# Mutating a minibinder against a DUF1064 protein

The target was a DUF1064 domain-containing protein from Planctomycetia. Its site comprised an exposed strand edge, an adjacent hydrophobic patch, and a helix with the loop that follows it.

Target sequence: MNATEKRFEQNVLWTLKAAGEVKSWRYEAVKFRLANNTFYTPDFMVNRADGLVEFVDVKGSGGWEQHTRIKIKVCAEQYPEFVFAGYTEARGSRNRGEFNREEF

Starting minibinder, 81 residues: MSEEKKKLVKELREAIEKMKEALKKDPSRRGKPVEEEVEIEDDNGEEITLRYLSRYPNPKVEVDENGDVVVTPALPIEAIR

Computed backbone of the complex, before any changes:
Amino acid sequence: MNATEKRFEQNVLWTLKAAGEVKSWRYEAVKFRLANNTFYTPDFMVNRADGLVEFVDVKGSGGWEQHTRIKIKVCAEQYPEFVFAGYTEARGSRNRGEFNREEF
Amino acid sequence: MSEEKKKLVKELREAIEKMKEALKKDPSRRGKPVEEEVEIEDDNGEEITLRYLSRYPNPKVEVDENGDVVVTPALPIEAIR
Repeated sequence: MNATEKRFEQNVLWTLKAAGEVKSWRYEAVKFRLANNTFYTPDFMVNRADGLVEFVDVKGSGGWEQHTRIKIKVCAEQYPEFVFAGYTEARGSRNRGEFNREEF
Repeated sequence: MSEEKKKLVKELREAIEKMKEALKKDPSRRGKPVEEEVEIEDDNGEEITLRYLSRYPNPKVEVDENGDVVVTPALPIEAIR
């Protein structure tokens, strides 16, 4: 788990759990097959208080790898049974540890 | 397979079944299946084209030969090199 993912876990996941919006989570627990040699592994599996399971990918302020966003979009289209979201850390040292959510 | 992974597989299958029941009651939430074609990079760094039917129901939860928990579409995704 890298430093950005640790900040996300501490600042977002634990906060949401304390607020009663998240029940639990697992780190890198599930991978999604896209093809024989092609997988997507979300950073977190999140059990939401509303009963939905959300898969989260966490990024630093430097942005997304070219093909990662496409893989998440394919998963979101393929698996309406789950929620797929990306969190991007805010730019600038003053905003470190703050995250913006995008749902796919 | 470890007890932790057995529990995870069960949780995922239960989540899929619960949403399957919700989608039966309101099919508009799932959307309509659409044929899709998209270019991605495979795990070896090669560009491939995926051809698939989106939103096809009943994904499978399996444990692969490495012990990883894998979610797989019910219909195969076609990969074209």

All structures and binding effects here were computed, and none was tested by experiment. Each candidate was compared with its parent, the best design up to that point.

## Around the target's helix and strand edge

The first candidate carried Y56N, at a binder loop tyrosine that only grazed target Q78. The mutation is best thought of as a predicted upgrade to binding, and this candidate became the parent. The asparagine packed against Q78, suggesting that a smaller polar side chain fitted better at the end of the target's helix.

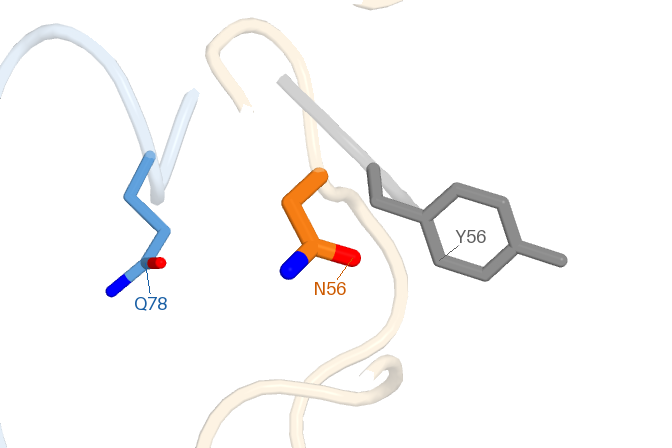
Y56N, with the old side chain in gray, the new one in orange and target Q78 in blue. Dashes in these pictures mark polar contacts in a single prediction; the text goes by what most predictions agree on, which may be fewer bonds.

N58Y and I77L came together in the binder's loops. N58 had made a backbone hydrogen bond to target E81, and I77 had rested on target L34 and Q78. For predicted binding, the pair was harmful and was dropped. Both replacements only skimmed those partners, so either the lost bond or the looser packing could have been responsible.

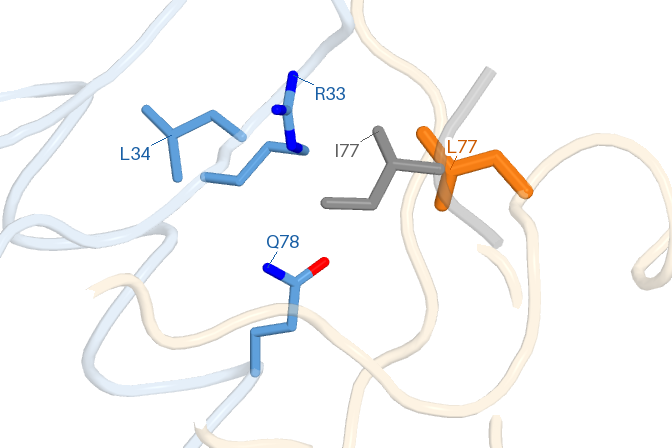
I77L with target R33, L34 and Q78.

The next candidate combined Y52Q and V71W. Binder Y52 had lain against target V74, E77 and Q78, hydrogen bonding to E77. Binder V71 had paired its backbone with target K31 and R33 while contacting F32 and Y79. With the binder so altered, its modeled grip was greatly loosened, and the parent was kept. No reliable bound arrangement emerged. Tryptophan may have crowded the strand pairing, or glutamine may have left the helix poorly covered.

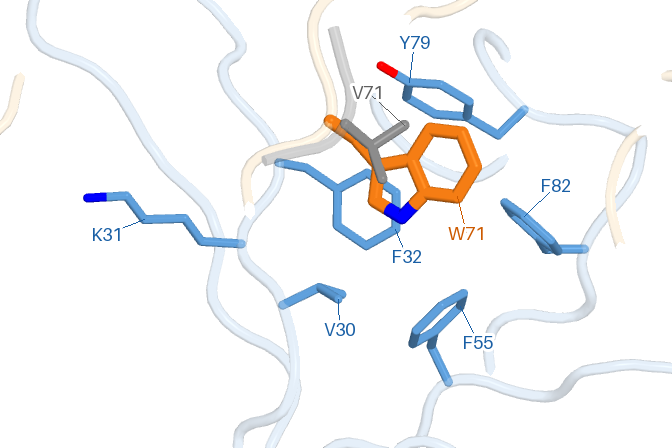
V71W with target V30, K31, F32, F55, Y79 and F82.

E39K reversed a charge on the binder's first strand, where glutamate had brushed target H67 and I70. The outcome was no real change in predicted binding, and the mutation was not adopted. Lysine scarcely reached I70, so the position was probably too peripheral for its charge to matter.

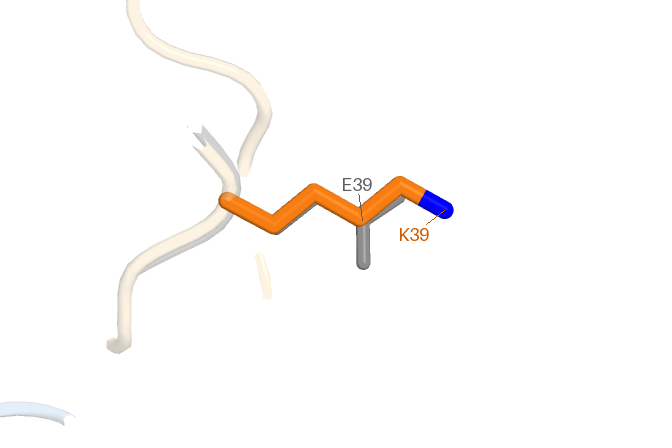
E39K, with no target residue near enough to draw.

L53I changed a leucine on the binder's second strand that had only faint contact with target Q78. Following this mutation, computed binding was reduced, and leucine stayed. Isoleucine was equally marginal, but binder I16 and L23 lost contact with target E81, as did binder L50 with target L34. Branching nearer the backbone may have shifted the binder's own packing.

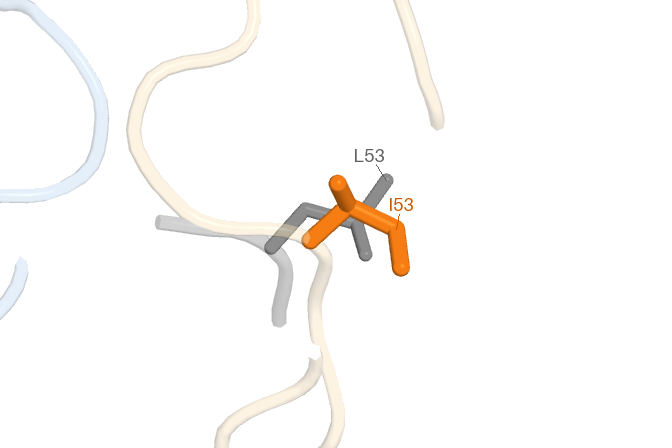
L53I, with no target residue close enough to show.

E36R replaced a glutamate on the binder's first strand that sat near target E77. With arginine in place, the target was predicted to be engaged better than by the parent, and the mutation was carried forward. R36 lay against E77 and formed a salt bridge with it. Turning repulsion between like charges into attraction was the likely benefit.

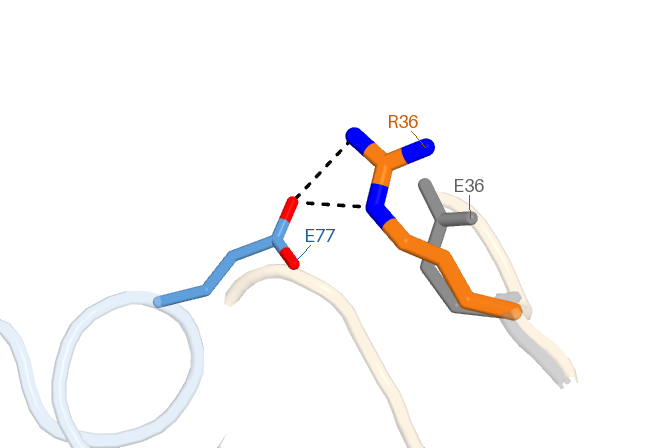
E36R with target E77.

D68E and L75R were introduced together. Binder D68, on the fourth strand, had formed a salt bridge with target K31, while L75, in a binder loop, had no consistent target contact. The pair can be thought of as an upgrade to modeled binding, and both joined the parent. E68 kept the bridge, and R75 found no steady partner. Binder L53 and N56 made new hydrogen bonds to target Q78, although N56 lost its backbone pairing there and binder Y52 let go of target E77. These contacts did not reveal which mutation helped.

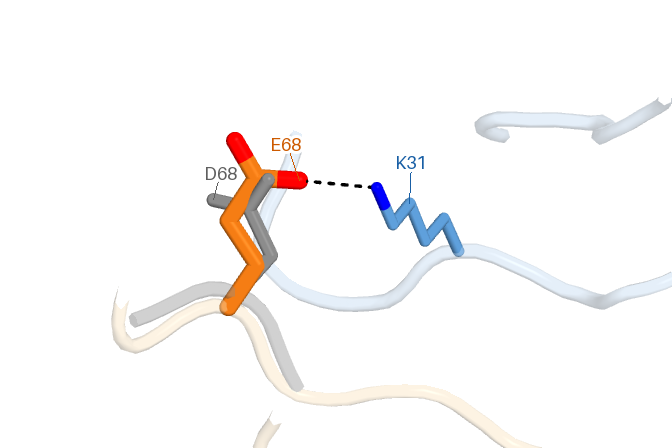
D68E with target K31.

P59R replaced a binder loop proline that nestled against target Y79 and E81. For expected binding, this was very harmful, and proline was retained. Arginine kept both contacts, adding a salt bridge to E81 and a hydrogen bond to the backbone of target Q78, while binder N56 lost its bond to Q78. Proline's compact, rigid shape perhaps mattered more than the added polar contacts.

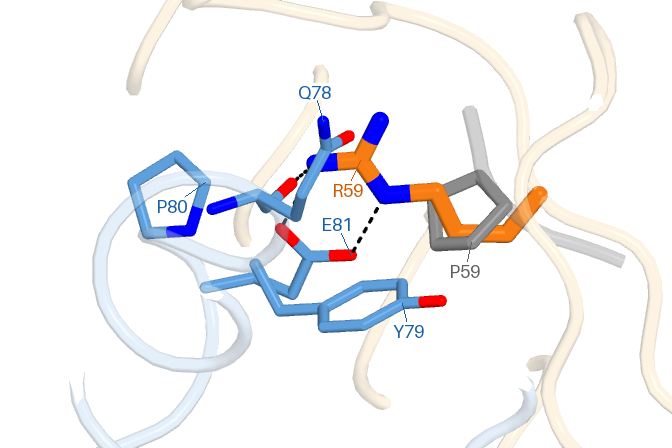
P59R with target Q78, Y79, P80 and E81.

V38W enlarged a residue on the binder's first strand that leaned on target I70. The alteration left the predicted grip about as it was, and the parent stood. Tryptophan also reached target K73 and V74, but binder I40 lost contact with target K71, possibly offsetting the extra coverage.

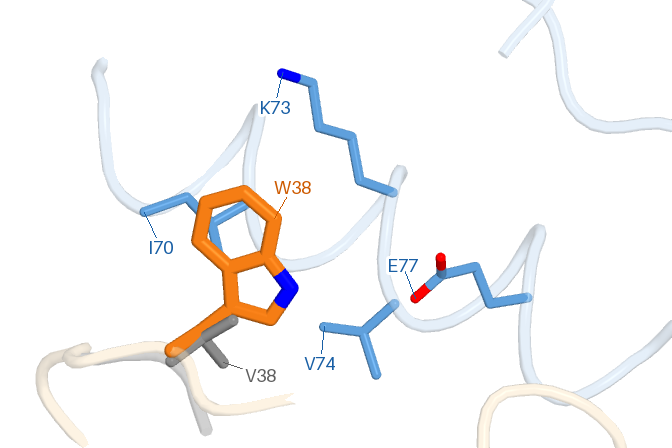
V38W with target I70, K73, V74 and E77.

## The hydrophobic patch under the binder's helix

I16T changed a binder helix residue that packed against target E81 and F82. The outcome was a large loss of predicted binding, and the candidate was set aside. Threonine still touched both residues, though binder P59 slipped off E81. A smaller side chain bearing a hydroxyl probably made a poor cover for the aromatic ring of F82.

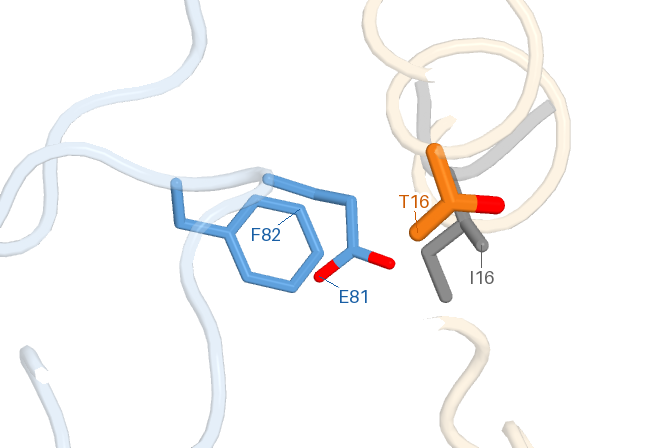
I16T with target E81 and F82.

One turn away, L12V shortened a binder leucine seated on target V30, M45 and F82. Following the mutation, modeled binding was sharply reduced, so leucine remained. Valine touched M45 and F82 but no longer reached V30, suggesting that it underfilled the patch.

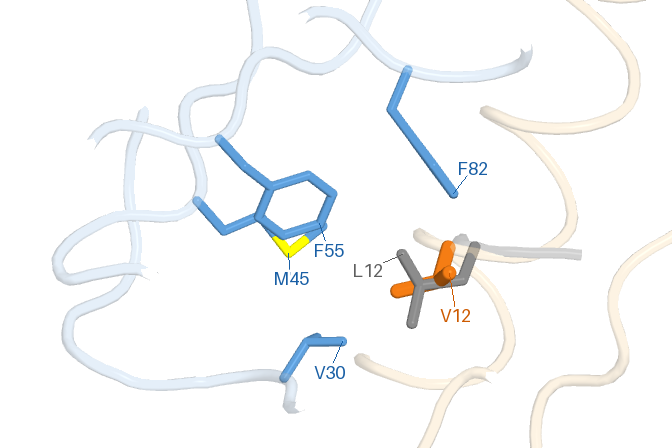
L12V with target V30, M45, F55 and F82.

## The flanks of the site

D43P altered a binder loop. The aspartate had paired its backbone with target N37, contacted N37 and T38, hydrogen bonded to the backbone of target F39 and formed a salt bridge with target K71. With proline in place, computed engagement was worse than the parent's, and the mutation was discarded. Of these contacts, only packing against N37 survived. Proline lacks both a backbone NH and a carboxylate, which likely explained the loss.

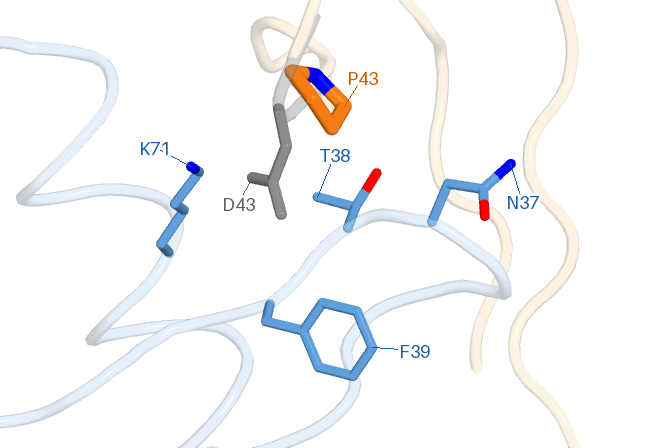
D43P with target N37, T38, F39 and K71.

E4S removed a charge near the start of the binder's helix, where glutamate had hardly touched target R26. It can be regarded as neutral for predicted binding, and it was not kept. Serine's contact was just as slight, consistent with a position that contributed little.

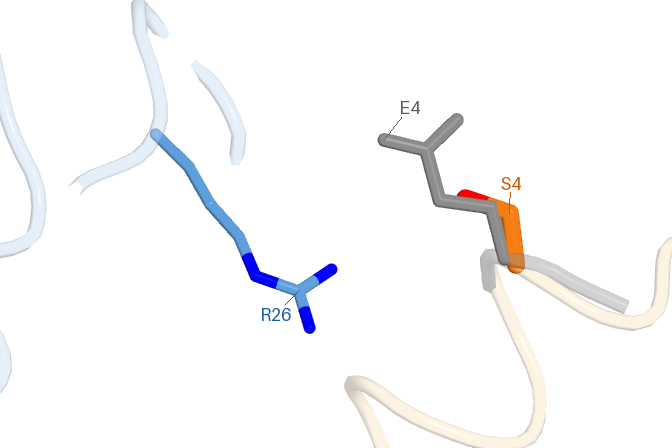
E4S with target R26.

L50K put a charge on the binder's second strand, where leucine had lightly touched target L34 and A35. For modeled binding, it was severely harmful, and the parent was unchanged. Lysine packed against L34 and hydrogen bonded to its backbone and to target Q78, but binder I40 lost its contacts with target I70 and K71. The leucine may have supported the packing that held the binder's first strand against the target's helix.

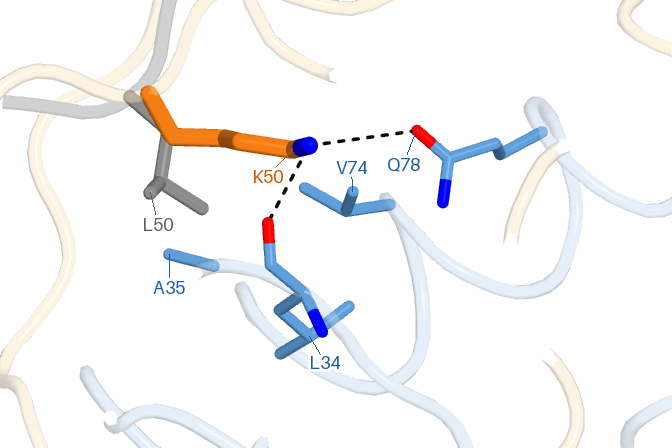
L50K with target L34, A35, V74 and Q78.

K7R exchanged basic residues on the binder's helix, where lysine had grazed target R26. The altered binder's expected grip stayed essentially the same, and lysine was retained. Arginine made no lasting target contact, so there was probably little to gain or lose.

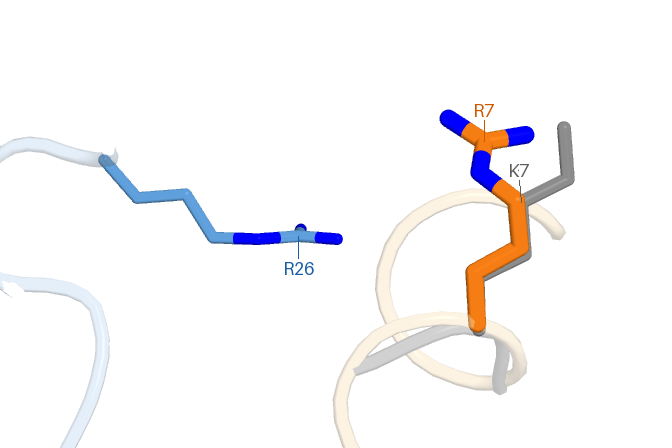
K7R with target R26.

E68D restored the binder's original aspartate, replacing a glutamate that had contacted target K31 through packing and a salt bridge. The outcome was no real change in computed binding, so the parent kept E68. Aspartate preserved both interactions. Because binder R75 was still present, this pointed to L75R as the source of the earlier paired gain, although no direct contact explained it.

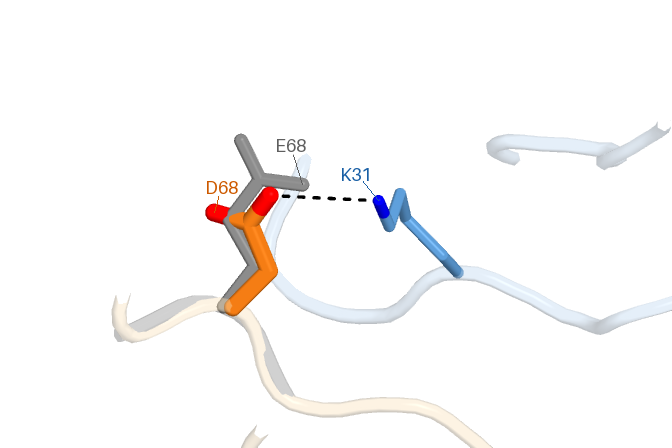
E68D with target K31.

## What the target wants from a binder

The best design carried E36R, Y56N, D68E and L75R, and was predicted to bind far better than the starting design.

Final sequence: MSEEKKKLVKELREAIEKMKEALKKDPSRRGKPVEREVEIEDDNGEEITLRYLSRNPNPKVEVDENGEVVVTPARPIEAIR

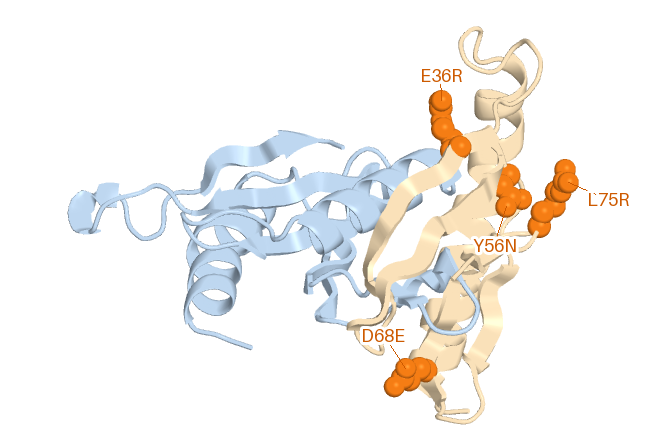
The whole final complex, with the target in pale blue, the binder in pale orange and side chains that differ from the start as orange spheres.

The predictions favored large aliphatic side chains at binder positions 12 and 16, covering the target patch of V30, M45 and F82. They also favored keeping binder V69 and V71 paired with the target's strand edge and Y52 against its helix, although V69 was never varied and the other two changed only together.

Around this core, the models preferred arginine at binder position 36 opposite target E77, asparagine at 56 beside target Q78, and aspartate at 43 by target N37 and K71. Either acidic residue served at binder position 68, and arginine appeared preferable to leucine at 75.

The predictions argued against shrinking the hydrophobic anchors or making them polar, putting basic residues in place of binder L50 or P59, exchanging L53 for isoleucine, or combining N58Y with I77L. The mutations tried at binder positions 4, 7, 38 and 39 made little difference. Added contacts alone were a poor guide, since two of the large predicted losses came with new hydrogen bonds.